A phenylalanine on one of the target's helices is the most distinctive residue of this site, an aromatic ring among aliphatic, polar and charged neighbours. The target is a phage tail assembly chaperone from Burkholderiales, and the binder is an antibody Fv. Nothing here comes from measurement: every structure and every effect on binding is a prediction.

Target sequence: MAKLTLQPKPEFKGTVEIPSAGDGLVTIEVTFIHRTKTQLDEFIKTRTGVDDHVSFMDMVSGWDLKDKFNEDNVKLLLENYISAAQVTFQRYVALLVDGKAKN

Starting Fv: VH: QVQLVESGGGVVQPGRSLRLSCAASGFTFSKYYMHWVRQTPDRGLEWVAIILFYDAPTFYADSVKGRFTISRDNYKNTLYLQMNSLRAEDTAVYFCARSLGFFSLIGYLDYWGQGTLVTVSS VL: DIQMTQSPSTLSASVGDRVTITCRASQSIGKEVAWYQQKPGKAPKLLIYKTSILHTGVPSRFSGSGSGTEFTLTISGLQPDDFVTYYCLQVYTDLTFGQGTKVEIK

Predicted complex (target, then binder):
């Protein structure tokens, strides 16, 4: 009995481990925007010249932080946690390609 | 120290195949995107391919699409370039190189190997 | 698609000189330029990325500037090891290298 549909949900949740000085890895849950293979290829090819917070908000639509998800708070996250954008992007691609998310 | 060491170059006839390897050490290989770049005296430096941190995504220069395949084995810390249907114009020194970062940094190549020579000749 | 035209192709200078190498892009590419140094028989070495940011370990005599379509690499006070070849790279779209500038001792 297959659970797969040909039209996946437009969003999916995943966890991201963010390096925090003095605290090790801190886990947050984010909501990712689903992309097809063609959409993911295009997203990756067009990141040059785009600010990191714009790229982040093009793949993430929400989070489980107490702070509201908006541009100012995304900029603050990326300013204060130097690796946050990189580890989130790596997780995003891994979940789309390998499907290691748990429901 | 970051080290990249290419191998597998040699002399081959047109239409044949060759597989290049790039052994990586001194960094967490699986967290970096990897490229191949080639160089000839008359055409200079030419980007060939990139692979992100799994079997995919991959991207290729138009001159090699359909003939070359970039791949990686993160367990062995090794990058590969499978070159099929080789042509005389593929003669070059082939370098593997590491991306500086991701997003807007993906195209900046911070460390390169020493190169391996591929000669395609009758 | 984007062409990178370096000038000059060859540059003659003396130790201690200040030299400037120019790359011109065929369309606006913001600040998405790198500069590489290559010694004979060796791989290119990253000097500068994002037009003006020095890569780790690169001497401060190297500097970069520009935006849009015109970019420069400046070497202030040439040293003996600087008489080698330099390449620009655009990374705004696919990667395109300039054809190179050889710096020779006068």
């Amino acid at each position: 009995m297959a659970k797969l549909t040909l039209q996946p949900k437009p969003e999916f949740k995943g966890t991201v481990e963010i390096p925090s000085a003095g605290d090790g890895l801190v886990t947050i849950e984010v909501t990712f925007i689903h992309r097809t293979k063609t959409q993911l290829d295009e997203f990756i090819k067009t990141r040059t010249g785009v600010d990191d917070h714009v790229s982040f908000m093009d793949m993430v639509s929400g989070w489980d932080l107490k702070d509201k998800f908006n541009e100012d708070n995304v900029k603050l996250l990326l300013e204060n946690y130097i690796s946050a954008a990189q580890v989130t992007f790596q997780r995003y691609v891994a979940l789309l390609v390998d499907g290691k998310a748990k429901n | 120290q970051v080290q990249l060491v290419e191998s597998g170059g040699g002399v081959v006839q047109p239409g044949r195949s060759l597989r290049l390897s790039c052994a990586a050490s001194g960094f967490t290989f699986s967290k970096y995107y990897m490229h191949w770049v080639r160089q000839t005296p008359d055409r200079g430096l030419e980007w060939v391919a990139i692979i992100l941190f799994y079997d995919a995504p991959t991207f290729y220069a138009d001159s090699v699409k359909g003939r070359f395949t970039i791949s990686r084995d993160n367990y062995k810390n090794t990058l590969y370039l499978q070159m099929n249907s080789l042509r005389a114009e593929d003669t070059a020194v082939y370098f593997c190189a590491r991306s500086l970062g991701f997003f807007s940094l993906i195209g900046y190549l911070d460390y390169w190997g020493q190169g391996t020579l591929v000669t395609v000749s009758s | 698609d984007i062409q990178m035209t370096q000038s000059p192709s060859t540059l003659s200078a003396s130790v201690g000189d200040r030299v400037t190498i120019t790359c011109r892009a065929s369309q606006s590419i913001g600040k998405e330029v790198a500069w590489y140094q290559q010694k004979p028989g060796k791989a290119p070495k990253l000097l500068i990325y994002k037009t003006s940011i020095l890569h780790t370990g690169v001497p401060s005599r190297f500097s970069g500037s520009g935006s849009g379509t015109e970019f420069t690499l400046t070497i202030s006070g040439l040293q003996p090891d600087d008489f080698v070849t330099y390449y620009c790279l655009q990374v705004y779209t696919d990667l395109t290298f300039g054809q190179g500038t050889k710096v020779e001792i006068k």

Numbering runs sequentially along each chain and follows no antibody scheme. At the start, heavy-chain Y33, L52, F102 and F103 surround that phenylalanine, target F89. Heavy-chain F59 lies against target D41, I44 and K45 on another helix, and the light chain meets a loop at target T48. Each variant is built on the best design so far, which I call the template.

The first variant combines heavy-chain Y54L and F103Y. Y54, in CDR-H2, only brushes target A94 and D98, while F103, in CDR-H3, nestles among target F43, R47, D52, S55, M59 and F89. By the model, the variant is less likely to bind. L54 rests on target A94, and Y103 hydrogen-bonds to the backbone of target A85 but leaves F43. Burying a hydroxyl may cost more than that bond returns, though either mutation could be responsible.

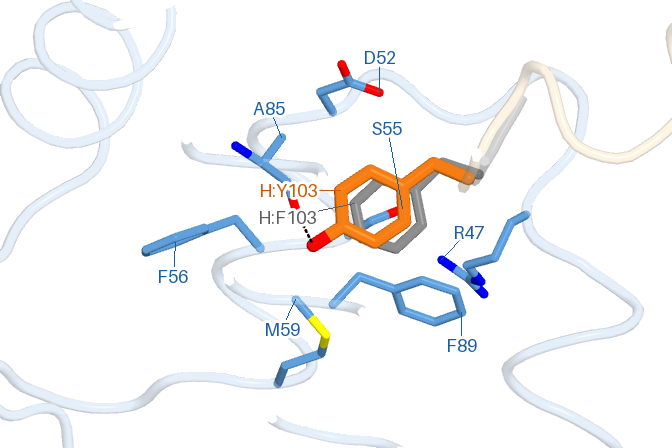
Heavy-chain F103Y, with the old side chain gray, the new one orange, and target residues including R47, A85 and F89 blue. These views use one predicted model apiece and draw its polar contacts as dashes; some don't hold up in repeat predictions, and the text doesn't count them.

Next, heavy-chain F103Y is paired with heavy-chain K31T, at a CDR-H1 residue whose backbone hydrogen-bonds to target Q90. This pair comes out far less likely to bind, and the model cannot place it reliably, so there are no new contacts to read. Two setbacks sharing F103Y make the tyrosine a suspect without isolating it.

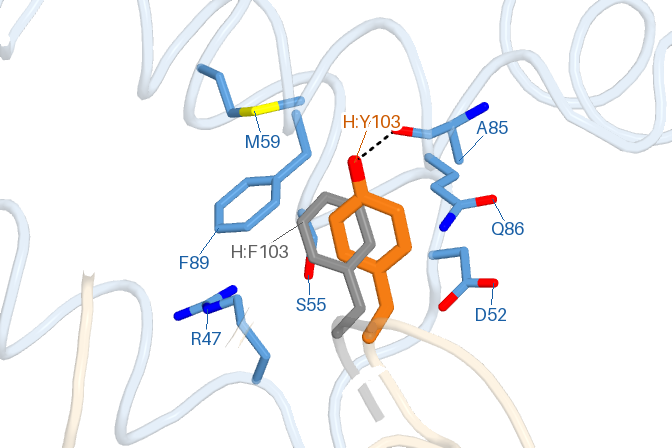
Heavy-chain F103Y beside target R47, D52, Q86 and F89.

Heavy-chain Y33W, Y54W and F103V together alter two residues that touch target F89, plus the peripheral Y54. Binding is less likely by the model, which finds no dependable binding geometry. Valine may be too short to replace the ring, or the tryptophans may be too bulky.

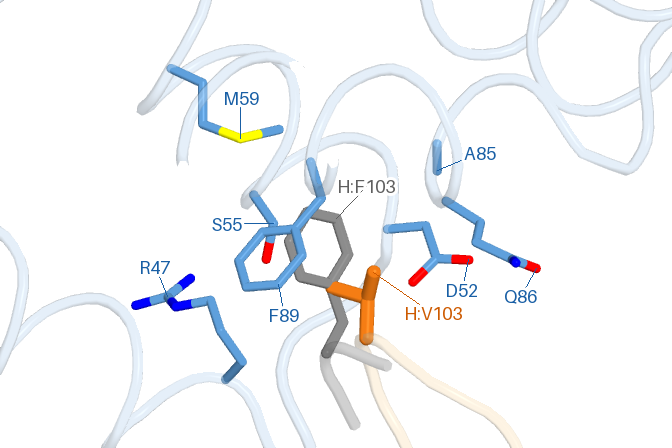
Heavy-chain F103V with target R47, S55, M59 and F89.

Another variant carries heavy-chain F59K and S104N. F59 covers target D41, I44 and K45, and S104 skims the target loop from R47 to V50. The model rates it far less likely to bind and gives no trustworthy complex. Lysine could in principle pair with target D41, but it also gives up a flat hydrophobic face and brings positive charge near target K45.

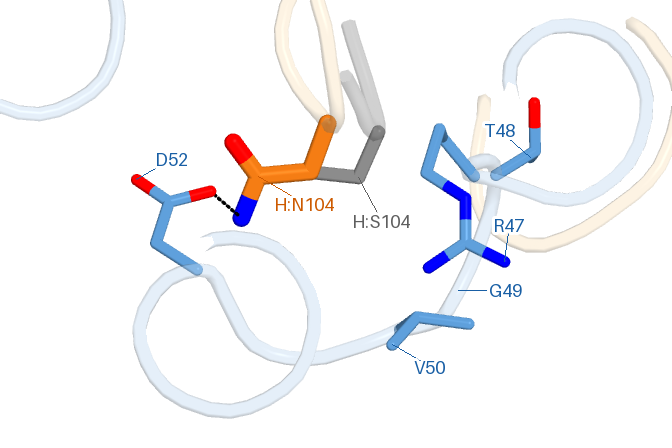
Heavy-chain S104N next to target R47 through V50 and D52.

Heavy-chain F59E puts the opposite charge over the same helix, together with light-chain V91Y and Y92G in CDR-L3. The V91 backbone hydrogen-bonds to target T48, which Y92 grazes. This variant is predicted to be less likely to bind, and its placement is uncertain. Losing the ring over target I44 is a plausible cause, as is reshaping CDR-L3.

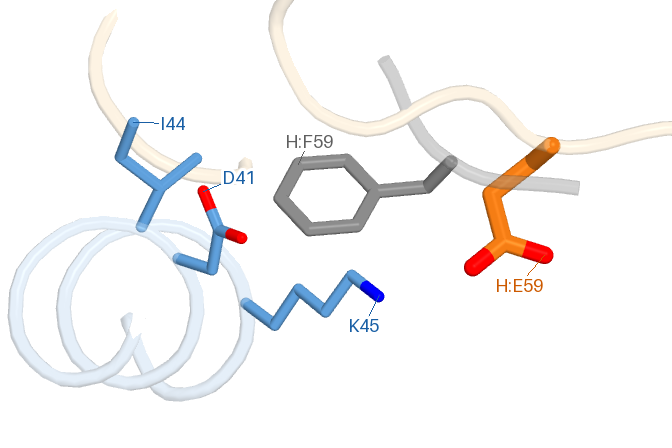
Heavy-chain F59E with target D41, I44 and K45.

Light-chain G30K and Y92L come next. G30, in CDR-L1, has no consistent contact, and Y92 has only its glancing one with target T48. The pair is more likely to bind, by the model, and becomes the template. K30 now brushes target G49, and L92 lightly meets target K45, T48 and G49. Such faint contacts explain little, although the light chain may fit the target loop more comfortably.

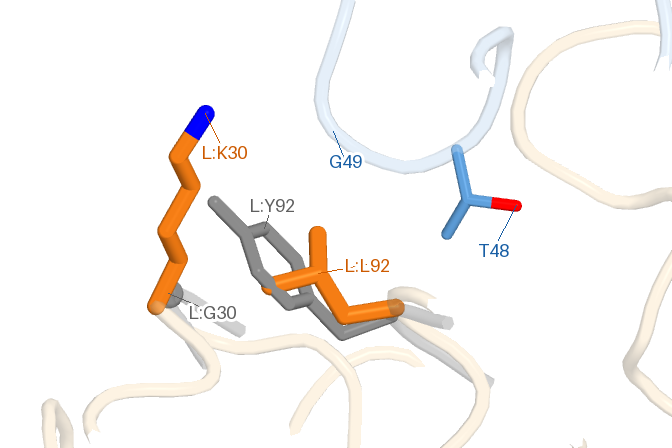
Light-chain Y92L and G30K near target T48 and G49.

On this template, heavy-chain Y54N and G101P replace a tyrosine that now leans on target K102 and a CDR-H3 glycine with no regular partner. The model finds the variant about as likely to bind, so the template stays. P101 gains packing against target Q86, but N54 loses touch with the target. Heavy-chain Y33, L52 and F102 also let go of target F89, I44 and A85, respectively. Gains and losses may simply cancel.

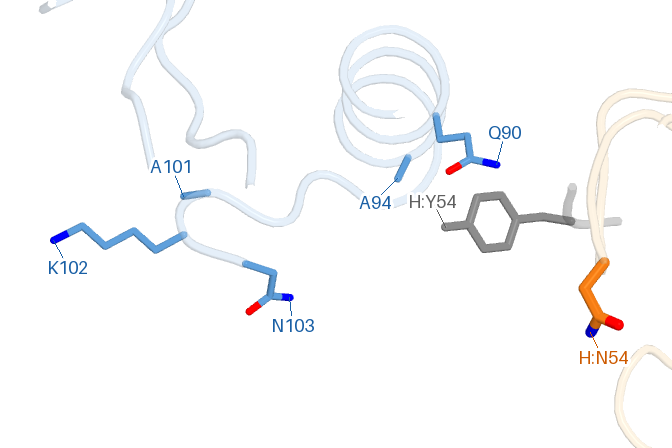
Heavy-chain Y54N with target Q90, A94 and K102.

Heavy-chain Y54N and G101P are then repeated along with heavy-chain L105S, at a leucine with no persistent target contact. Now the model says binding is more likely, and all three mutations enter the template. Heavy-chain F103 gains packing and a backbone hydrogen bond with target Q86, while heavy-chain F102 leaves target A85 and Q86, and heavy-chain Y33 leaves F89. N54 and P101 just reach target D98 and Q86, respectively.

Only L105S separates this variant from the previous one, so it makes the difference in this background. Since S105 has no steady contact either, I infer an indirect effect on how CDR-H3 sits.

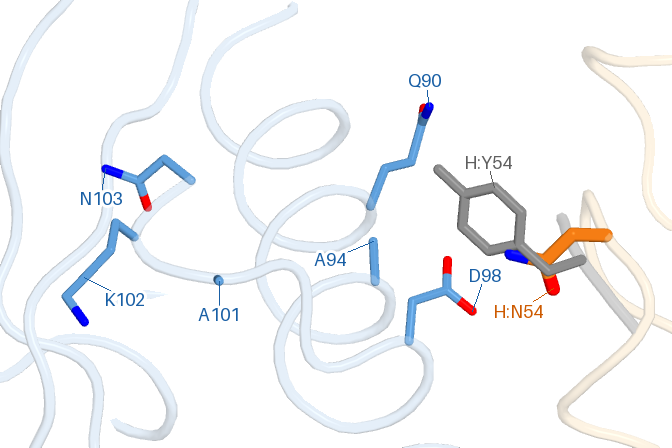
Heavy-chain Y54N with target A94, D98 and K102.

Heavy-chain F53Y is tried with light-chain L95P. F53 currently rests on target Q90, and L95 makes no lasting contact. This variant is more likely to bind according to the model, and both mutations carry forward. Y53 spans target F89, Q90 and V93, while P95 stays off the target. Broader coverage of the helix is an attractive explanation, but the proline could also help by shaping CDR-L3.

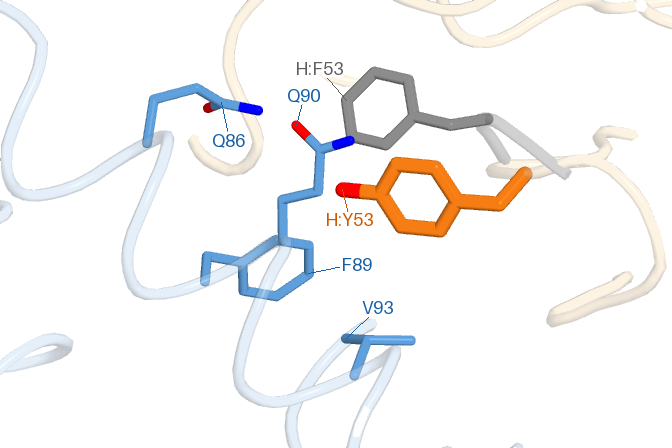
Heavy-chain F53Y against target Q86, F89, Q90 and V93.

Heavy-chain F103H and S104P change adjacent CDR-H3 residues. In this template F103 contacts target R47, S55, A85, Q86 and F89, and S104 skims target R47 through V50 and D52. Binding becomes far less likely in the model. H103 merely grazes target D52 and P104 target R47, and the template's hydrogen bond from heavy-chain Y33 to target Q86 disappears. A smaller, more polar ring probably fills the space poorly, and proline may distort the loop.

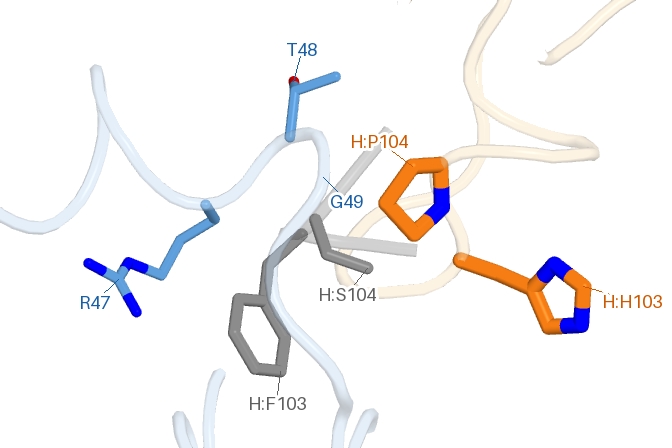
Heavy-chain F103H and S104P near target R47, T48 and G49, with the old binder laid onto the new pose.

The same two positions next take heavy-chain F103I and S104N. The result is less likely to bind, by the model. N104 keeps the serine's light contacts, but I103 holds only target F89. Heavy-chain Y33 trades its bond to target Q86 for contact with F89. Hydrophobicity alone seems insufficient at 103, where a branched side chain lacks the ring's reach.

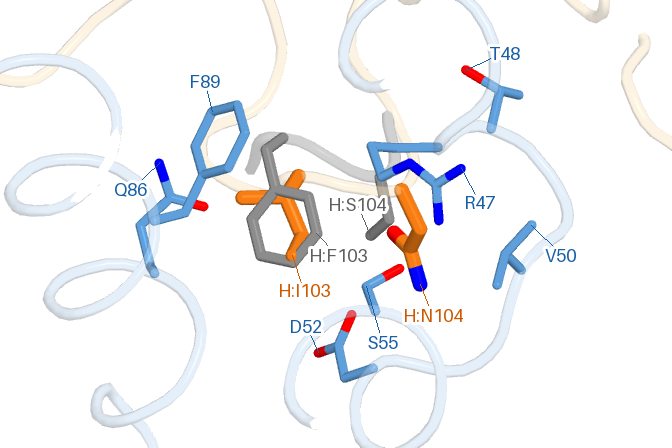
Heavy-chain F103I and S104N with target R47, D52, Q86 and F89.

Heavy-chain Y33F and F103S remove, respectively, the hydroxyl from a residue that hydrogen-bonds to target Q86 and the ring lying between target R47 and F89. The model judges this variant far less likely to bind. F33 touches target F89, and S103 retains only R47 and F89. A new backbone hydrogen bond between heavy-chain S104 and target G49 apparently cannot make up for the lost packing and Q86 bonds.

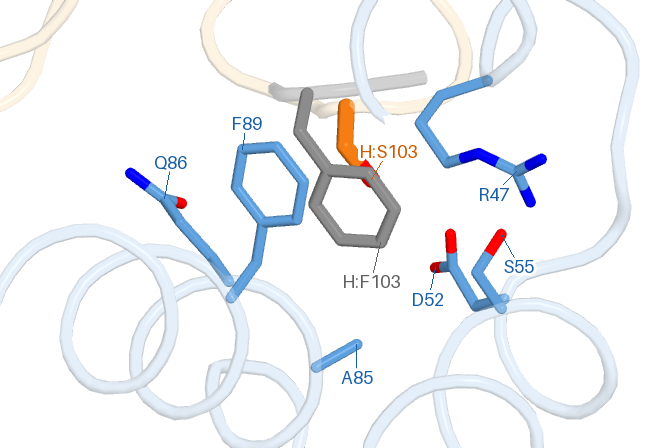
Heavy-chain F103S among target R47, S55, A85, Q86 and F89.

Heavy-chain Y53F and S104G undo the tyrosine spanning target F89, Q90 and V93 and strip the side chain beside the target loop. By the model, binding is far less likely. F53 keeps only target Q90, and G104 brushes less of the loop. Heavy-chain Y33 and F103 both lose their hydrogen bonds to target Q86, with F103 picking up target D52 and M59. This fits a useful role for Y53, although glycine could also loosen CDR-H3.

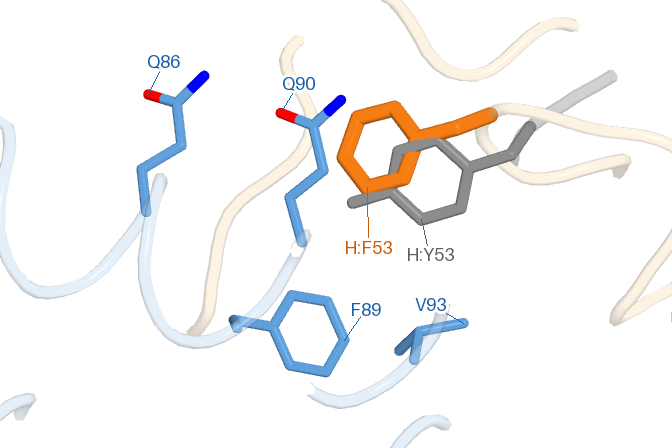
Heavy-chain Y53F with target Q86, F89, Q90 and V93.

Heavy-chain P57I, F59H and S104E follow. P57 bridges target I44 and V93, F59 covers target D41, I44 and K45, and S104 lies near target D52. The prediction is that this variant is far less likely to bind, with no reliable arrangement of the complex. Disturbed packing around target I44 and repulsion between the glutamate and target D52 are both possible.

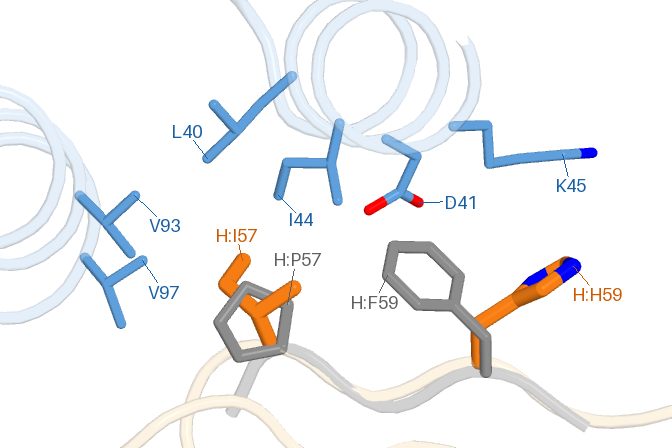
Heavy-chain P57I and F59H with target D41, I44, K45 and V93.

Heavy-chain Y33V, S104G and I106L alter the hydrogen-bond partner of target Q86, the loop-facing serine, and an isoleucine that grazes target I44 and T48. The model makes this combination less likely to bind. V33 loses steady contact and G104 still skims the loop, while L106 reaches target F89 and the heavy-chain P101 backbone bonds to Q86. Those gains may partly cushion the loss of the tyrosine.

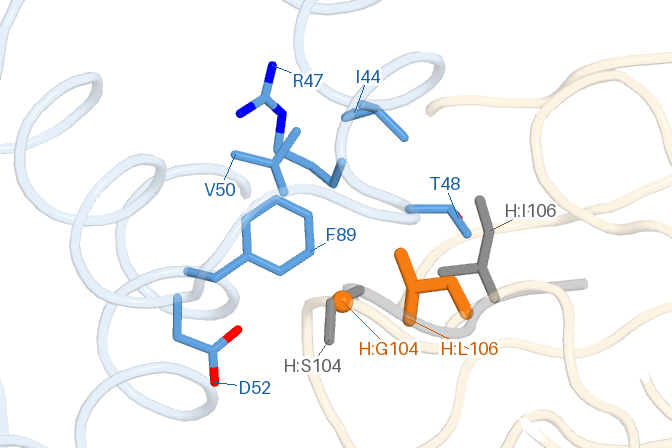
Heavy-chain S104G and I106L with target I44, R47, T48 and F89.

Heavy-chain F103D replaces the ring between target R47 and F89, and light-chain D94Y replaces a residue just within reach of target K45. Together they are far less likely to bind, by the model, which settles on no convincing complex. Despite the nearby arginine, aspartate is probably costly to bury where a phenyl ring fits, though the light-chain mutation may contribute.

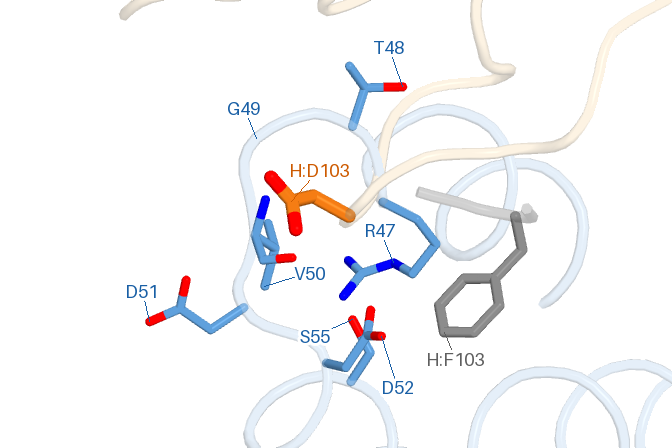
Heavy-chain F103D near target R47, D52 and S55, with the variant laid onto the earlier design's pose.

Heavy-chain F59N and light-chain E32T change the ring over target D41, I44 and K45 and the glutamate against target T48 and G49. This variant is far less likely to bind in the model. N59 only brushes target K45, and T32 keeps T48 alone. Heavy-chain L52, Y53 and P57 also shed contacts, suggesting that F59 helps seat CDR-H2 as a whole.

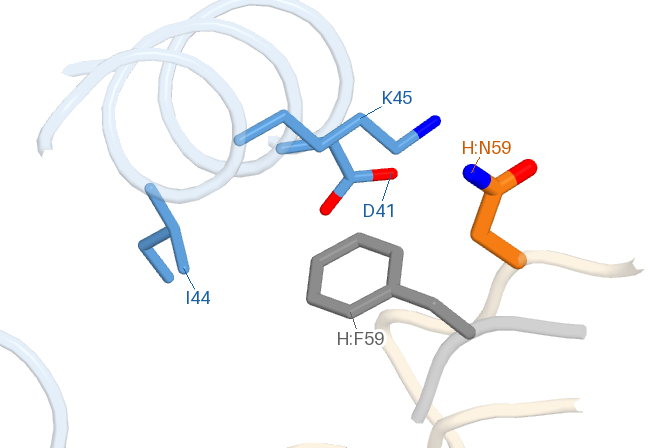
Heavy-chain F59N with target D41, I44 and K45.

The best design is therefore the template carrying heavy-chain F53Y, Y54N, G101P and L105S with light-chain G30K, Y92L and L95P. By the model it is far more likely to bind than the starting Fv, and its interface is predicted with confidence.

Final Fv: VH: QVQLVESGGGVVQPGRSLRLSCAASGFTFSKYYMHWVRQTPDRGLEWVAIILYNDAPTFYADSVKGRFTISRDNYKNTLYLQMNSLRAEDTAVYFCARSLPFFSSIGYLDYWGQGTLVTVSS VL: DIQMTQSPSTLSASVGDRVTITCRASQSIKKEVAWYQQKPGKAPKLLIYKTSILHTGVPSRFSGSGSGTEFTLTISGLQPDDFVTYYCLQVLTDPTFGQGTKVEIK

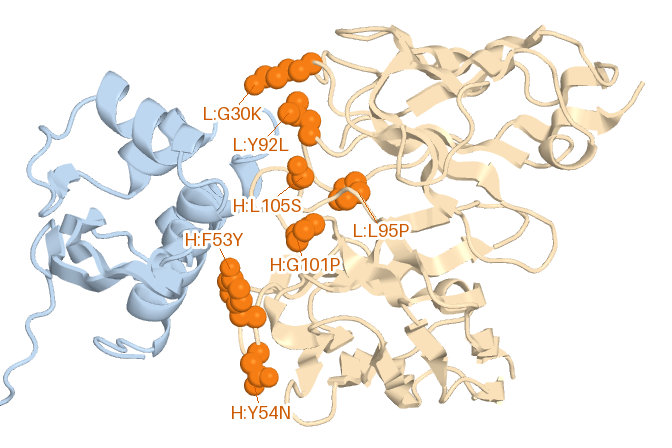
The whole final complex, with the target pale blue, the binder pale orange, and side chains that differ from the start as orange spheres.

For this target, the predictions favor aromatic coverage of the helices around target F89 and I44. That means phenylalanine at heavy-chain 103, reaching from target R47 to F89, phenylalanine at heavy-chain 59 over target D41, I44 and K45, and tyrosine at heavy-chain 53 across target F89, Q90 and V93. The nonpolar heavy-chain L52 and P57 bridge the two patches. Target Q86 supplies the polar anchor, hydrogen-bonding to heavy-chain Y33 and the F103 backbone, while light-chain E32 lies against target T48 and G49.

The predictions argue against small, polar or charged replacements at heavy-chain 59 and 103, and even variants with tyrosine or isoleucine at 103 fall behind. They also favor keeping heavy-chain Y33 and S104. All these positions change only alongside others, so treat this as a pattern across variants. The predicted gains come from keeping that core, using tyrosine at heavy-chain 53, and adjusting nearby loop residues that touch the target little or not at all.